# Nanobody designs against a Pseudomonas cysteine-rich CPCC domain-containing protein

Target sequence: MILCIHCQVPPELRRQPDGDLVMWICPVCNNRGEATPSEARALSSWQLVNDADLPPHTCRAKTPPRFFISAAKWGSRCAGCDFVDHGYATIEGARAGWARATR

Starting nanobody, numbered sequentially along the chain: EVQLVESGGGLVQPGGSLRLSCAASDYPLSTYYTGWYRQAPGKGREFVAAISVDGTLHYADSVKGRFTISRDNSKNTVYLQMNSLRAEDTAVYYCAAIEPGPFPKKYWGQGTQVTVSS

The two are predicted to dock like this:
Amino acid sequence: MILCIHCQVPPELRRQPDGDLVMWICPVCNNRGEATPSEARALSSWQLVNDADLPPHTCRAKTPPRFFISAAKWGSRCAGCDFVDHGYATIEGARAGWARATR
Amino acid sequence: EVQLVESGGGLVQPGGSLRLSCAASDYPLSTYYTGWYRQAPGKGREFVAAISVDGTLHYADSVKGRFTISRDNSKNTVYLQMNSLRAEDTAVYYCAAIEPGPFPKKYWGQGTQVTVSS
């Protein structure tokens, strides 16, 4: 199981009480994958947000991206500066945005 | 500030057992994500076992069935019972307490050496 890239702790599987949605979430910092009815997608999306191969931000902190969802859209942010890039429908879109911004 | 003091390390033969302790001062460990990490020479620090704030237990695949983590809240102490020890378990073992939140604060013990050798 891939650990939370930020906390280096195992994720926990959370299930919605009234539905089939599942997600993997860090119990320390709430870093998370997609809430989805597919266990395979819940796992793959967790891996996508914890991908150590993504370039770190170019600021002095050189941190990996922190992905988040707000208003049903995905974004990325840097923990070490004010960078935020939001508005993507998917984690894959937000990952591509981060890669473009961190060249 | 949480201070953590590990004890219980030592030299043991393969197949042997050790029990590590991590005692905390000032703050109840039950409010922290608490656990054990280890670092072998020339390697990075790796996750071993943890107890989440809600009591959920986690183990690395390499130690499942051999190691047991537990907490005694009356002593404010977390334990790691290590059975069926192997040479690859040789490492410095560190206790960690992690405050949950958007900017988690991590507290580390000084480490205790575990050596598994014939």
């Amino acid at each position: 199981m891939i650990l939370c890239i930020h906390c280096q702790v195992p994720p926990e599987l959370r299930r919605q009480p009234d539905g089939d949605l599942v997600m993997w979430i860090c119990p320390v910092c709430n870093n998370r994958g997609e809430a989805t009815p597919s266990e395979a997608r819940a796992l793959s999306s967790w891996q996508l947000v914890n991908d150590a191969d993504l370039p770190p931000h170019t600021c002095r902190a050189k941190t990996p991206p922190r992905f988040f969802i707000s208003a049903a859209k995905w974004g990325s942010r840097c923990a070490g500066c004010d960078f935020v890039d939001h508005g993507y429908a998917t984690i894959e879109g937000a990952r591509a945005g981060w890669a473009r911004a961190t060249r | 500030e949480v201070q953590l003091v590990e004890s219980g390390g030592g030299l043991v033969q393969p197949g042997g057992s050790l029990r590590l302790s991590c005692a905390a001062s000032d703050y109840p460990l039950s409010t922290y994500y608490t656990g054990w990490y280890r670092q072998a020479p020339g390697k990075g620090r790796e996750f071993v076992a943890a107890i989440s704030v809600d009591g959920t237990l986690h183990y690395a695949d390499s130690v499942k069935g051999r190691f047991t983590i537990s907490r005694d809240n009356s002593k404010n102490t977390v334990y790691l019972q290590m059975n069926s020890l192997r040479a690859e378990d040789t490492a410095v073992y560190y206790c960690a307490a992690i405050e949950p939140g958007p900017f988690p604060k991590k507290y580390w013990g000084q480490g205790t050496q575990v050596t598994v050798s014939s």

All structures and binding changes described here are computational predictions, unconfirmed by measurement.

## p.Ile98Phe

Ile98, in the binder's CDR3, only grazes target Cys7, Val9 and Val28. With phenylalanine here, predicted affinity increases, and this design becomes the running best.

Phe98 rests against both valines, probably because its larger ring reaches nonpolar surface that isoleucine leaves poorly covered. Binder Lys106 also shifts its hydrogen bond from the backbone of target Cys7 to that of His6.

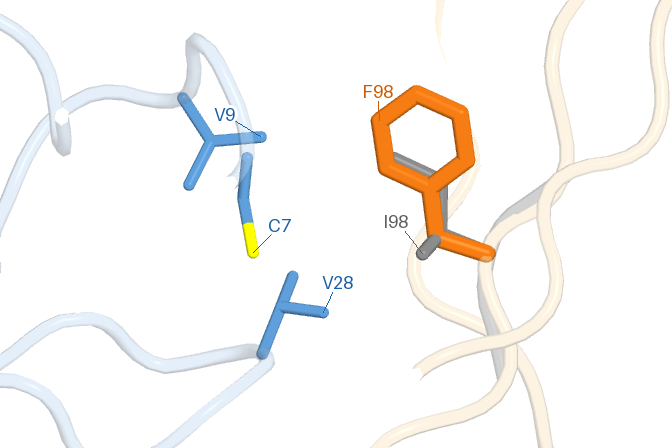
The p.Ile98Phe replacement beside target Cys7, Val9 and Val28, with the old side chain gray, the new one orange and target residues blue. Here and below, any dashes link polar atoms that lie close in one sampled model; the description keeps to bonds found in a majority of the models.

## p.Pro104Tyr

Binder Pro104, also in CDR3, lies against target Val28 and Cys29. The tyrosine design is predicted to bind much more weakly than the running best and is dropped.

No reliable bound arrangement emerges. Proline restricts the backbone, so replacing it may loosen the loop while adding a ring too large for the site.

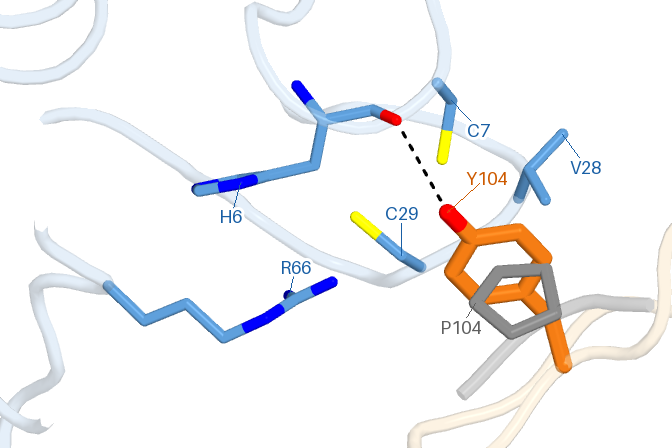
The p.Pro104Tyr replacement near target His6, Cys7, Val28, Cys29 and Arg66.

## p.Thr56Asn and p.Pro104Trp

Binder Thr56 in CDR2 leans on target Glu12, while binder Pro104 covers target Val28 and Cys29. Together, these replacements are computed to be strongly unfavorable, and neither is kept.

The complex cannot be modelled with confidence. Tryptophan may pose the same problem as tyrosine at 104, but Asn56 could also contribute.

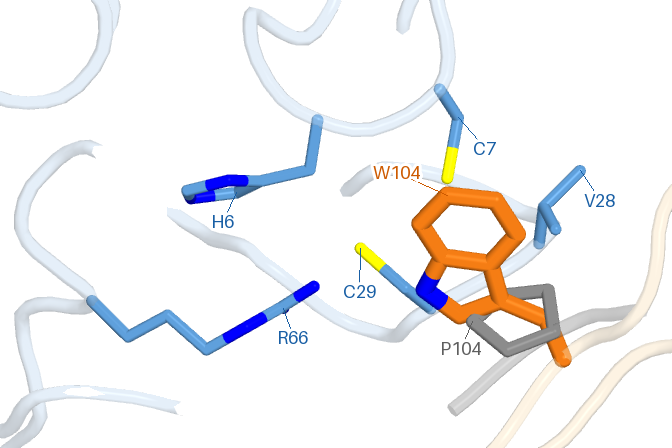
The p.Pro104Trp replacement, laid onto the earlier pose, near target Cys7, Val28 and Cys29.

## p.Tyr33Ile and p.Pro100Leu

In the binder's CDR1, Tyr33 contacts target Val9, Pro27 and Val28, and CDR3 Pro100 also meets that Val28. Predicted affinity decreases sharply, so the running best stands.

The binder's placement becomes uncertain. Both new side chains are hydrophobic, which suggests that this patch needs a particular shape as well, whether the flat ring, the rigid proline or both.

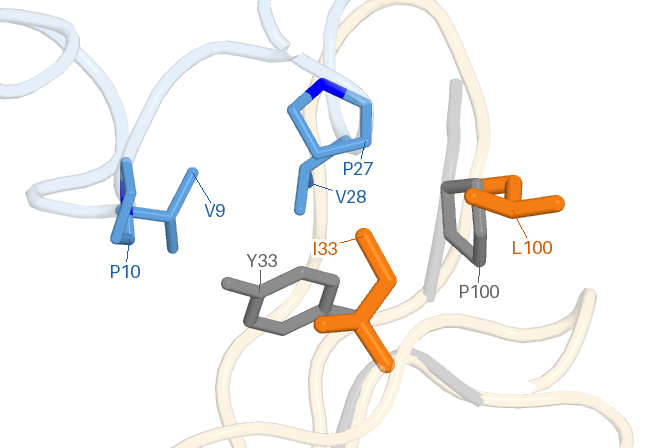
The p.Tyr33Ile and p.Pro100Leu replacements, laid onto the earlier pose, with target Val9, Pro10, Pro27 and Val28.

## p.Gly101Tyr

Gly101 in the binder's CDR3 forms a backbone-to-backbone hydrogen bond with target Val28. The predicted effect of tyrosine is strongly negative, and it is discarded.

Modelling yields no trustworthy complex. Glycine allows close approach and backbone angles that other residues resist, and the loop may rely on either.

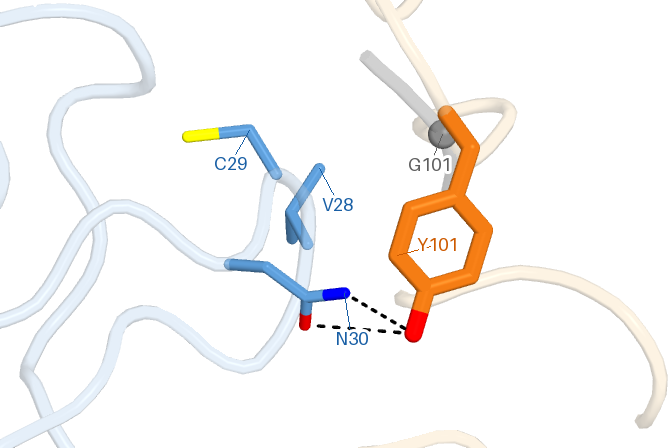
The p.Gly101Tyr replacement beside target Val28, Cys29 and Asn30.

## p.Pro102Thr

The binder's CDR3 Pro102 brushes target Cys29 and Arg66. With threonine, predicted affinity is essentially unchanged, and the running best keeps proline.

Thr102 makes a backbone hydrogen bond to target Arg66. Such a bond at the edge of an interface may simply replace one to water.

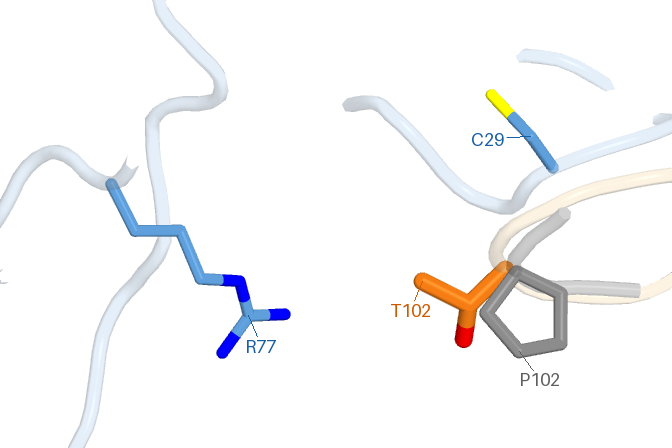
The p.Pro102Thr replacement with target Cys29 and Arg77.

## p.Pro100Trp and p.Pro104Val

Both of these binder prolines contact target Val28, and Pro104 also reaches target Cys29. This design is predicted to bind far more weakly and is set aside.

It has no dependable docked position. Removing both prolines could cost CDR3 its shape, although their separate contributions are unknown.

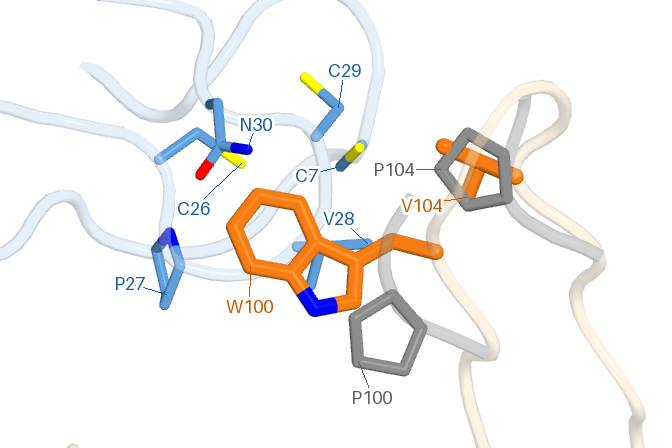
The p.Pro100Trp and p.Pro104Val replacements, laid onto the earlier pose, near target Cys7, Pro27, Val28 and Cys29.

## p.Tyr33Phe and p.Phe103Arg

Binder Tyr33 sits against target Val9, Pro27 and Val28, whereas CDR3 Phe103 has only glancing contact with target Ala79. The predicted effect is positive, and both replacements join Phe98 in the running best.

Phe33 keeps the tyrosine's contacts, and Arg103 has no lasting partner on the target. Shedding a hydroxyl may suit the nonpolar patch, and arginine may suit an exposed position, but neither replacement can be credited alone.

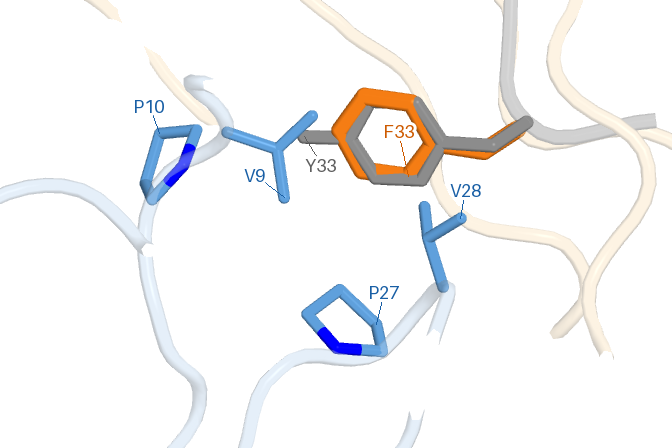
The p.Tyr33Phe replacement against target Val9, Pro10, Pro27 and Val28.

## p.Ser52Tyr and p.Glu99Ile

The binder's CDR2 Ser52 hydrogen-bonds to target Glu12, and its CDR3 Glu99 lightly touches target Val28. Predicted affinity decreases steeply, and neither replacement carries forward.

No convincing binding mode is found. Tyrosine retains a hydroxyl but holds it much farther from the backbone, possibly out of reach of Glu12. The role of Ile99 is unresolved.

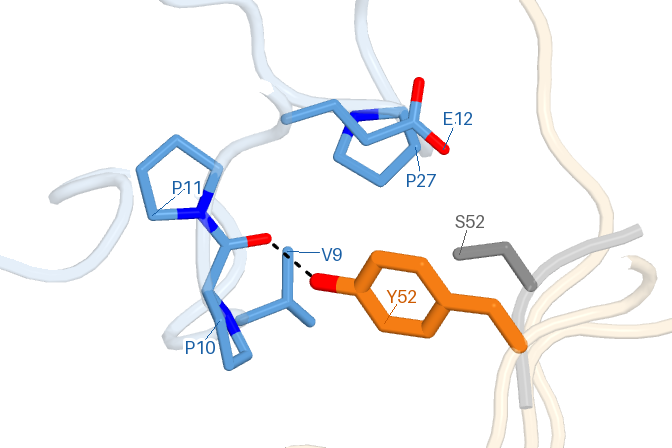
The p.Ser52Tyr replacement near target Pro10, Pro11, Glu12 and Pro27.

## p.Gly101Phe

Binder Gly101 meets target Val28 through a main-chain hydrogen bond. Phenylalanine is computed to be highly unfavorable, so glycine stays.

The bond survives, Phe101 contacts target Cys29 and Asn30, and binder Phe33 reaches target Pro10. However, binder Thr56 leaves target Glu12 and binder Pro100 leaves target Val28. The added ring seems to shift the binder, trading established contacts for less useful ones.

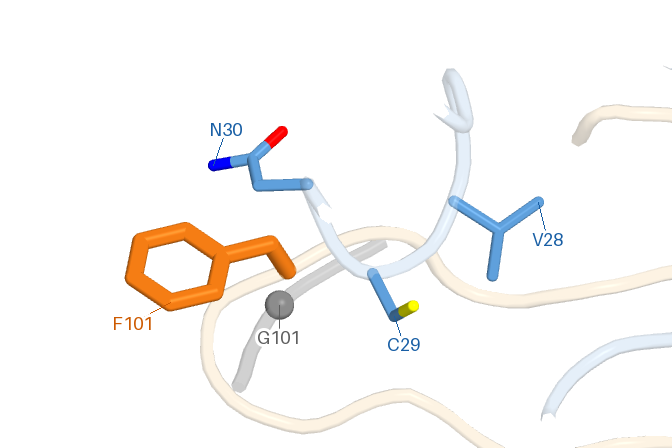
The p.Gly101Phe replacement beside target Val28, Cys29 and Asn30.

## p.Asp54Ala

Asp54 in the binder's CDR2 lies close to target Glu12, and both are negatively charged. The predicted effect of alanine is neutral, leaving the running best unchanged.

Ala54 makes no persistent target contact. The repulsion it removes was probably weak, perhaps because water screens the charges.

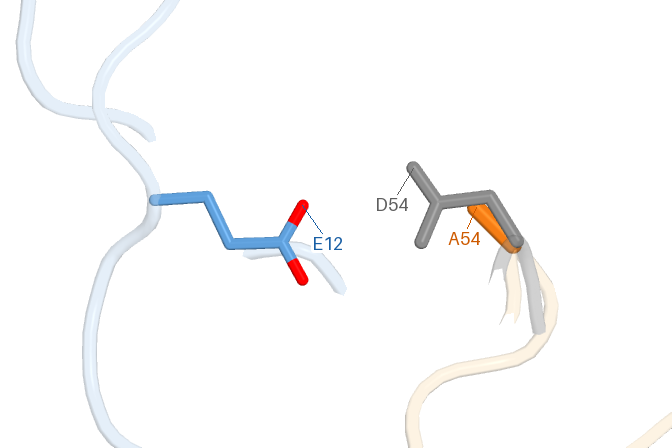
The p.Asp54Ala replacement near target Glu12.

## p.Gly101Asn

Asparagine, smaller and more polar than the aromatics, replaces binder Gly101, the backbone partner of target Val28. The design is predicted to bind much more weakly and is not retained.

The backbone bond persists, but binder Lys106 no longer lies against target Cys7. That small change hardly explains the loss. Taken with tyrosine and phenylalanine, it suggests a need for glycine's small size or backbone freedom.

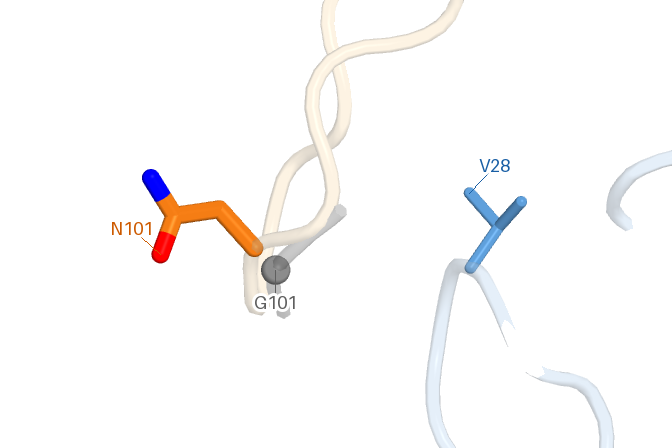
The p.Gly101Asn replacement beside target Val28.

## p.Ser52Gly and p.Lys106Tyr

Binder Ser52 hydrogen-bonds to target Glu12. The binder's CDR3 Lys106 bonds to the backbone of target His6 and lies along target Cys7. The combined predicted effect is strongly negative, and both original residues stay.

The model cannot place this design reliably. Glycine lacks the serine hydroxyl and tyrosine lacks lysine's flexible, amine-tipped chain, so either could be responsible.

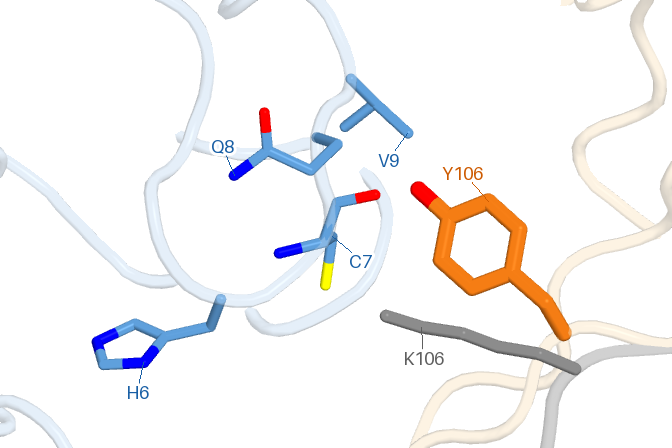
The p.Lys106Tyr replacement, laid onto the earlier pose, with target His6, Cys7, Gln8 and Val9.

## p.Thr56Tyr and p.His58Leu

In the binder's CDR2, Thr56 and His58 both touch target Glu12. His58 also hydrogen-bonds to it and rests on target Pro10. Predicted affinity decreases greatly, and the pair is dropped.

The bound orientation is left in doubt. Leucine cannot supply histidine's hydrogen bond and Tyr56 may crowd the site, but these effects cannot be separated.

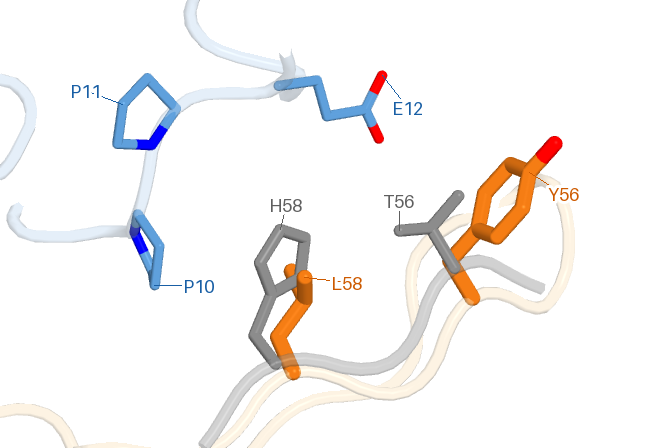
The p.Thr56Tyr and p.His58Leu replacements near target Pro10, Pro11 and Glu12.

## p.His58Tyr

Here only binder His58 changes, the residue that spans target Pro10 and Glu12 and hydrogen-bonds to the latter. Tyrosine is computed to be very unfavorable and is not adopted.

Tyr58 keeps the Pro10 contact but loses Glu12, as do binder Ser52, Asp54 and Thr56. Binder framework Tyr37 gains contact with target Gln8 and a bond to the backbone of target Cys7. The longer side chain probably displaces CDR2 from the glutamate, at a cost these gains do not repay.

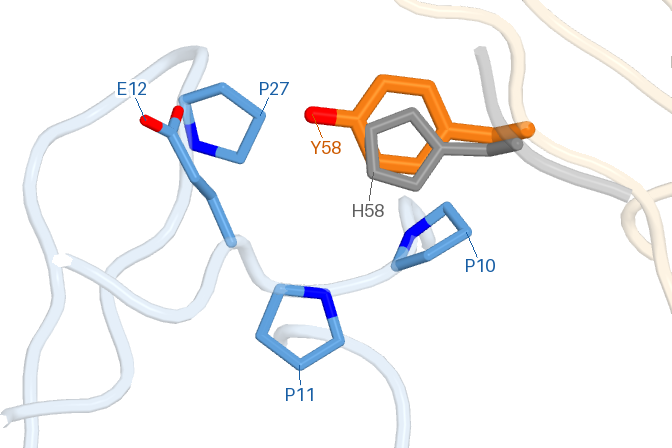
The p.His58Tyr replacement with target Pro10, Pro11, Glu12 and Pro27.

## p.Ser52Pro

Binder Ser52 offers its hydroxyl to target Glu12. With proline, the design is predicted to bind far more weakly, so serine remains.

Pro52 has no stable target contact, and binder Thr56 and His58 also lose Glu12, although binder framework Phe47 picks up target Leu3. A short hydrogen-bond donor at 52 appears to organize this region, which fits the designs containing tyrosine and glycine there.

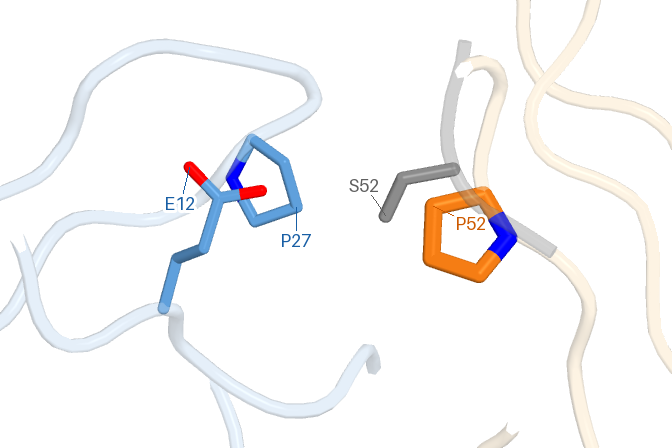
The p.Ser52Pro replacement near target Glu12 and Pro27.

## p.Phe98Gly

Binder Phe98 covers target Val9 and Val28. The predicted effect of glycine is severely negative, and the running best keeps phenylalanine.

No credible complex results. Removing the side chain probably leaves a hydrophobic gap, in keeping with the predicted preference for phenylalanine over isoleucine.

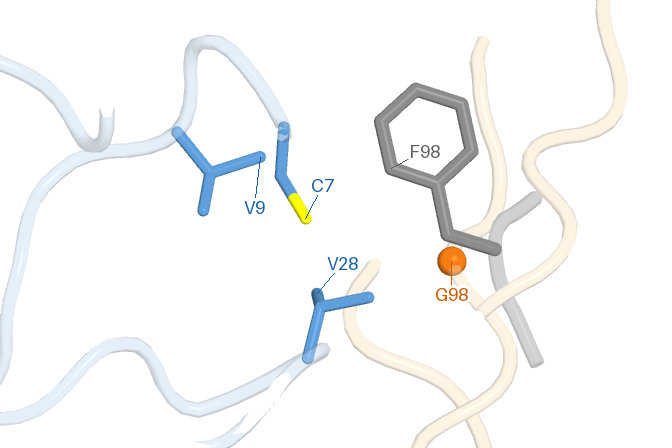
The p.Phe98Gly replacement beside target Cys7, Val9 and Val28.

## Resulting nanobody

The best design overall carries p.Tyr33Phe, p.Ile98Phe and p.Phe103Arg. It is predicted to bind much more tightly than the starting nanobody, with moderate confidence in the modelled interface.

Final sequence: EVQLVESGGGLVQPGGSLRLSCAASDYPLSTYFTGWYRQAPGKGREFVAAISVDGTLHYADSVKGRFTISRDNSKNTVYLQMNSLRAEDTAVYYCAAFEPGPRPKKYWGQGTQVTVSS

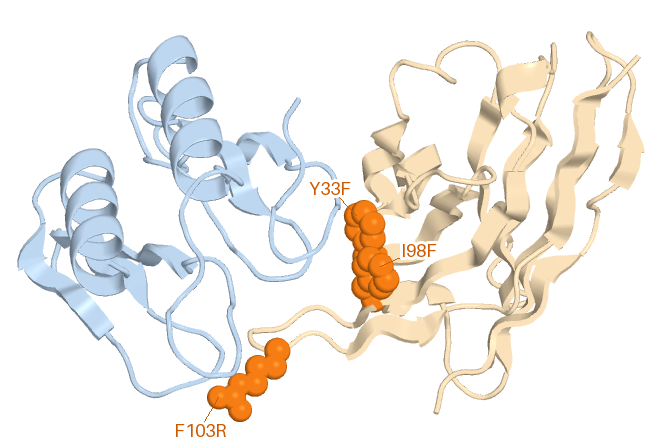
The whole final complex, with the target pale blue, the binder pale orange and side chains that differ from the start as orange spheres.

## What the predictions favor against this target

The target's loop residues Val9, Pro27 and Val28 form a nonpolar patch, and the predictions favor covering it with aromatic rings at binder positions 33 and 98. Beside it, they favor a CDR3 that keeps Gly101 for its close backbone approach to target Val28 and Pro104 for a compact fit against Val28 and Cys29. Binder Pro100 also contacts that valine, though it is never replaced alone.

Target Glu12, on a strand, appears to want precisely placed hydrogen-bond donors, supplied by binder Ser52 and His58 with Thr56 alongside. Binder Lys106 and Tyr37 bond to the target backbone at His6 and Gln8, and binder Phe47 covers target Pro10, but their individual importance is untested. Binder positions 54 and 102 tolerate the replacements tried, and 103 accommodates arginine.

The predictions argue against adding a side chain at binder position 101, putting a bulky ring at 104, emptying 98, or giving up the hydrogen bonds to target Glu12 for new contacts elsewhere.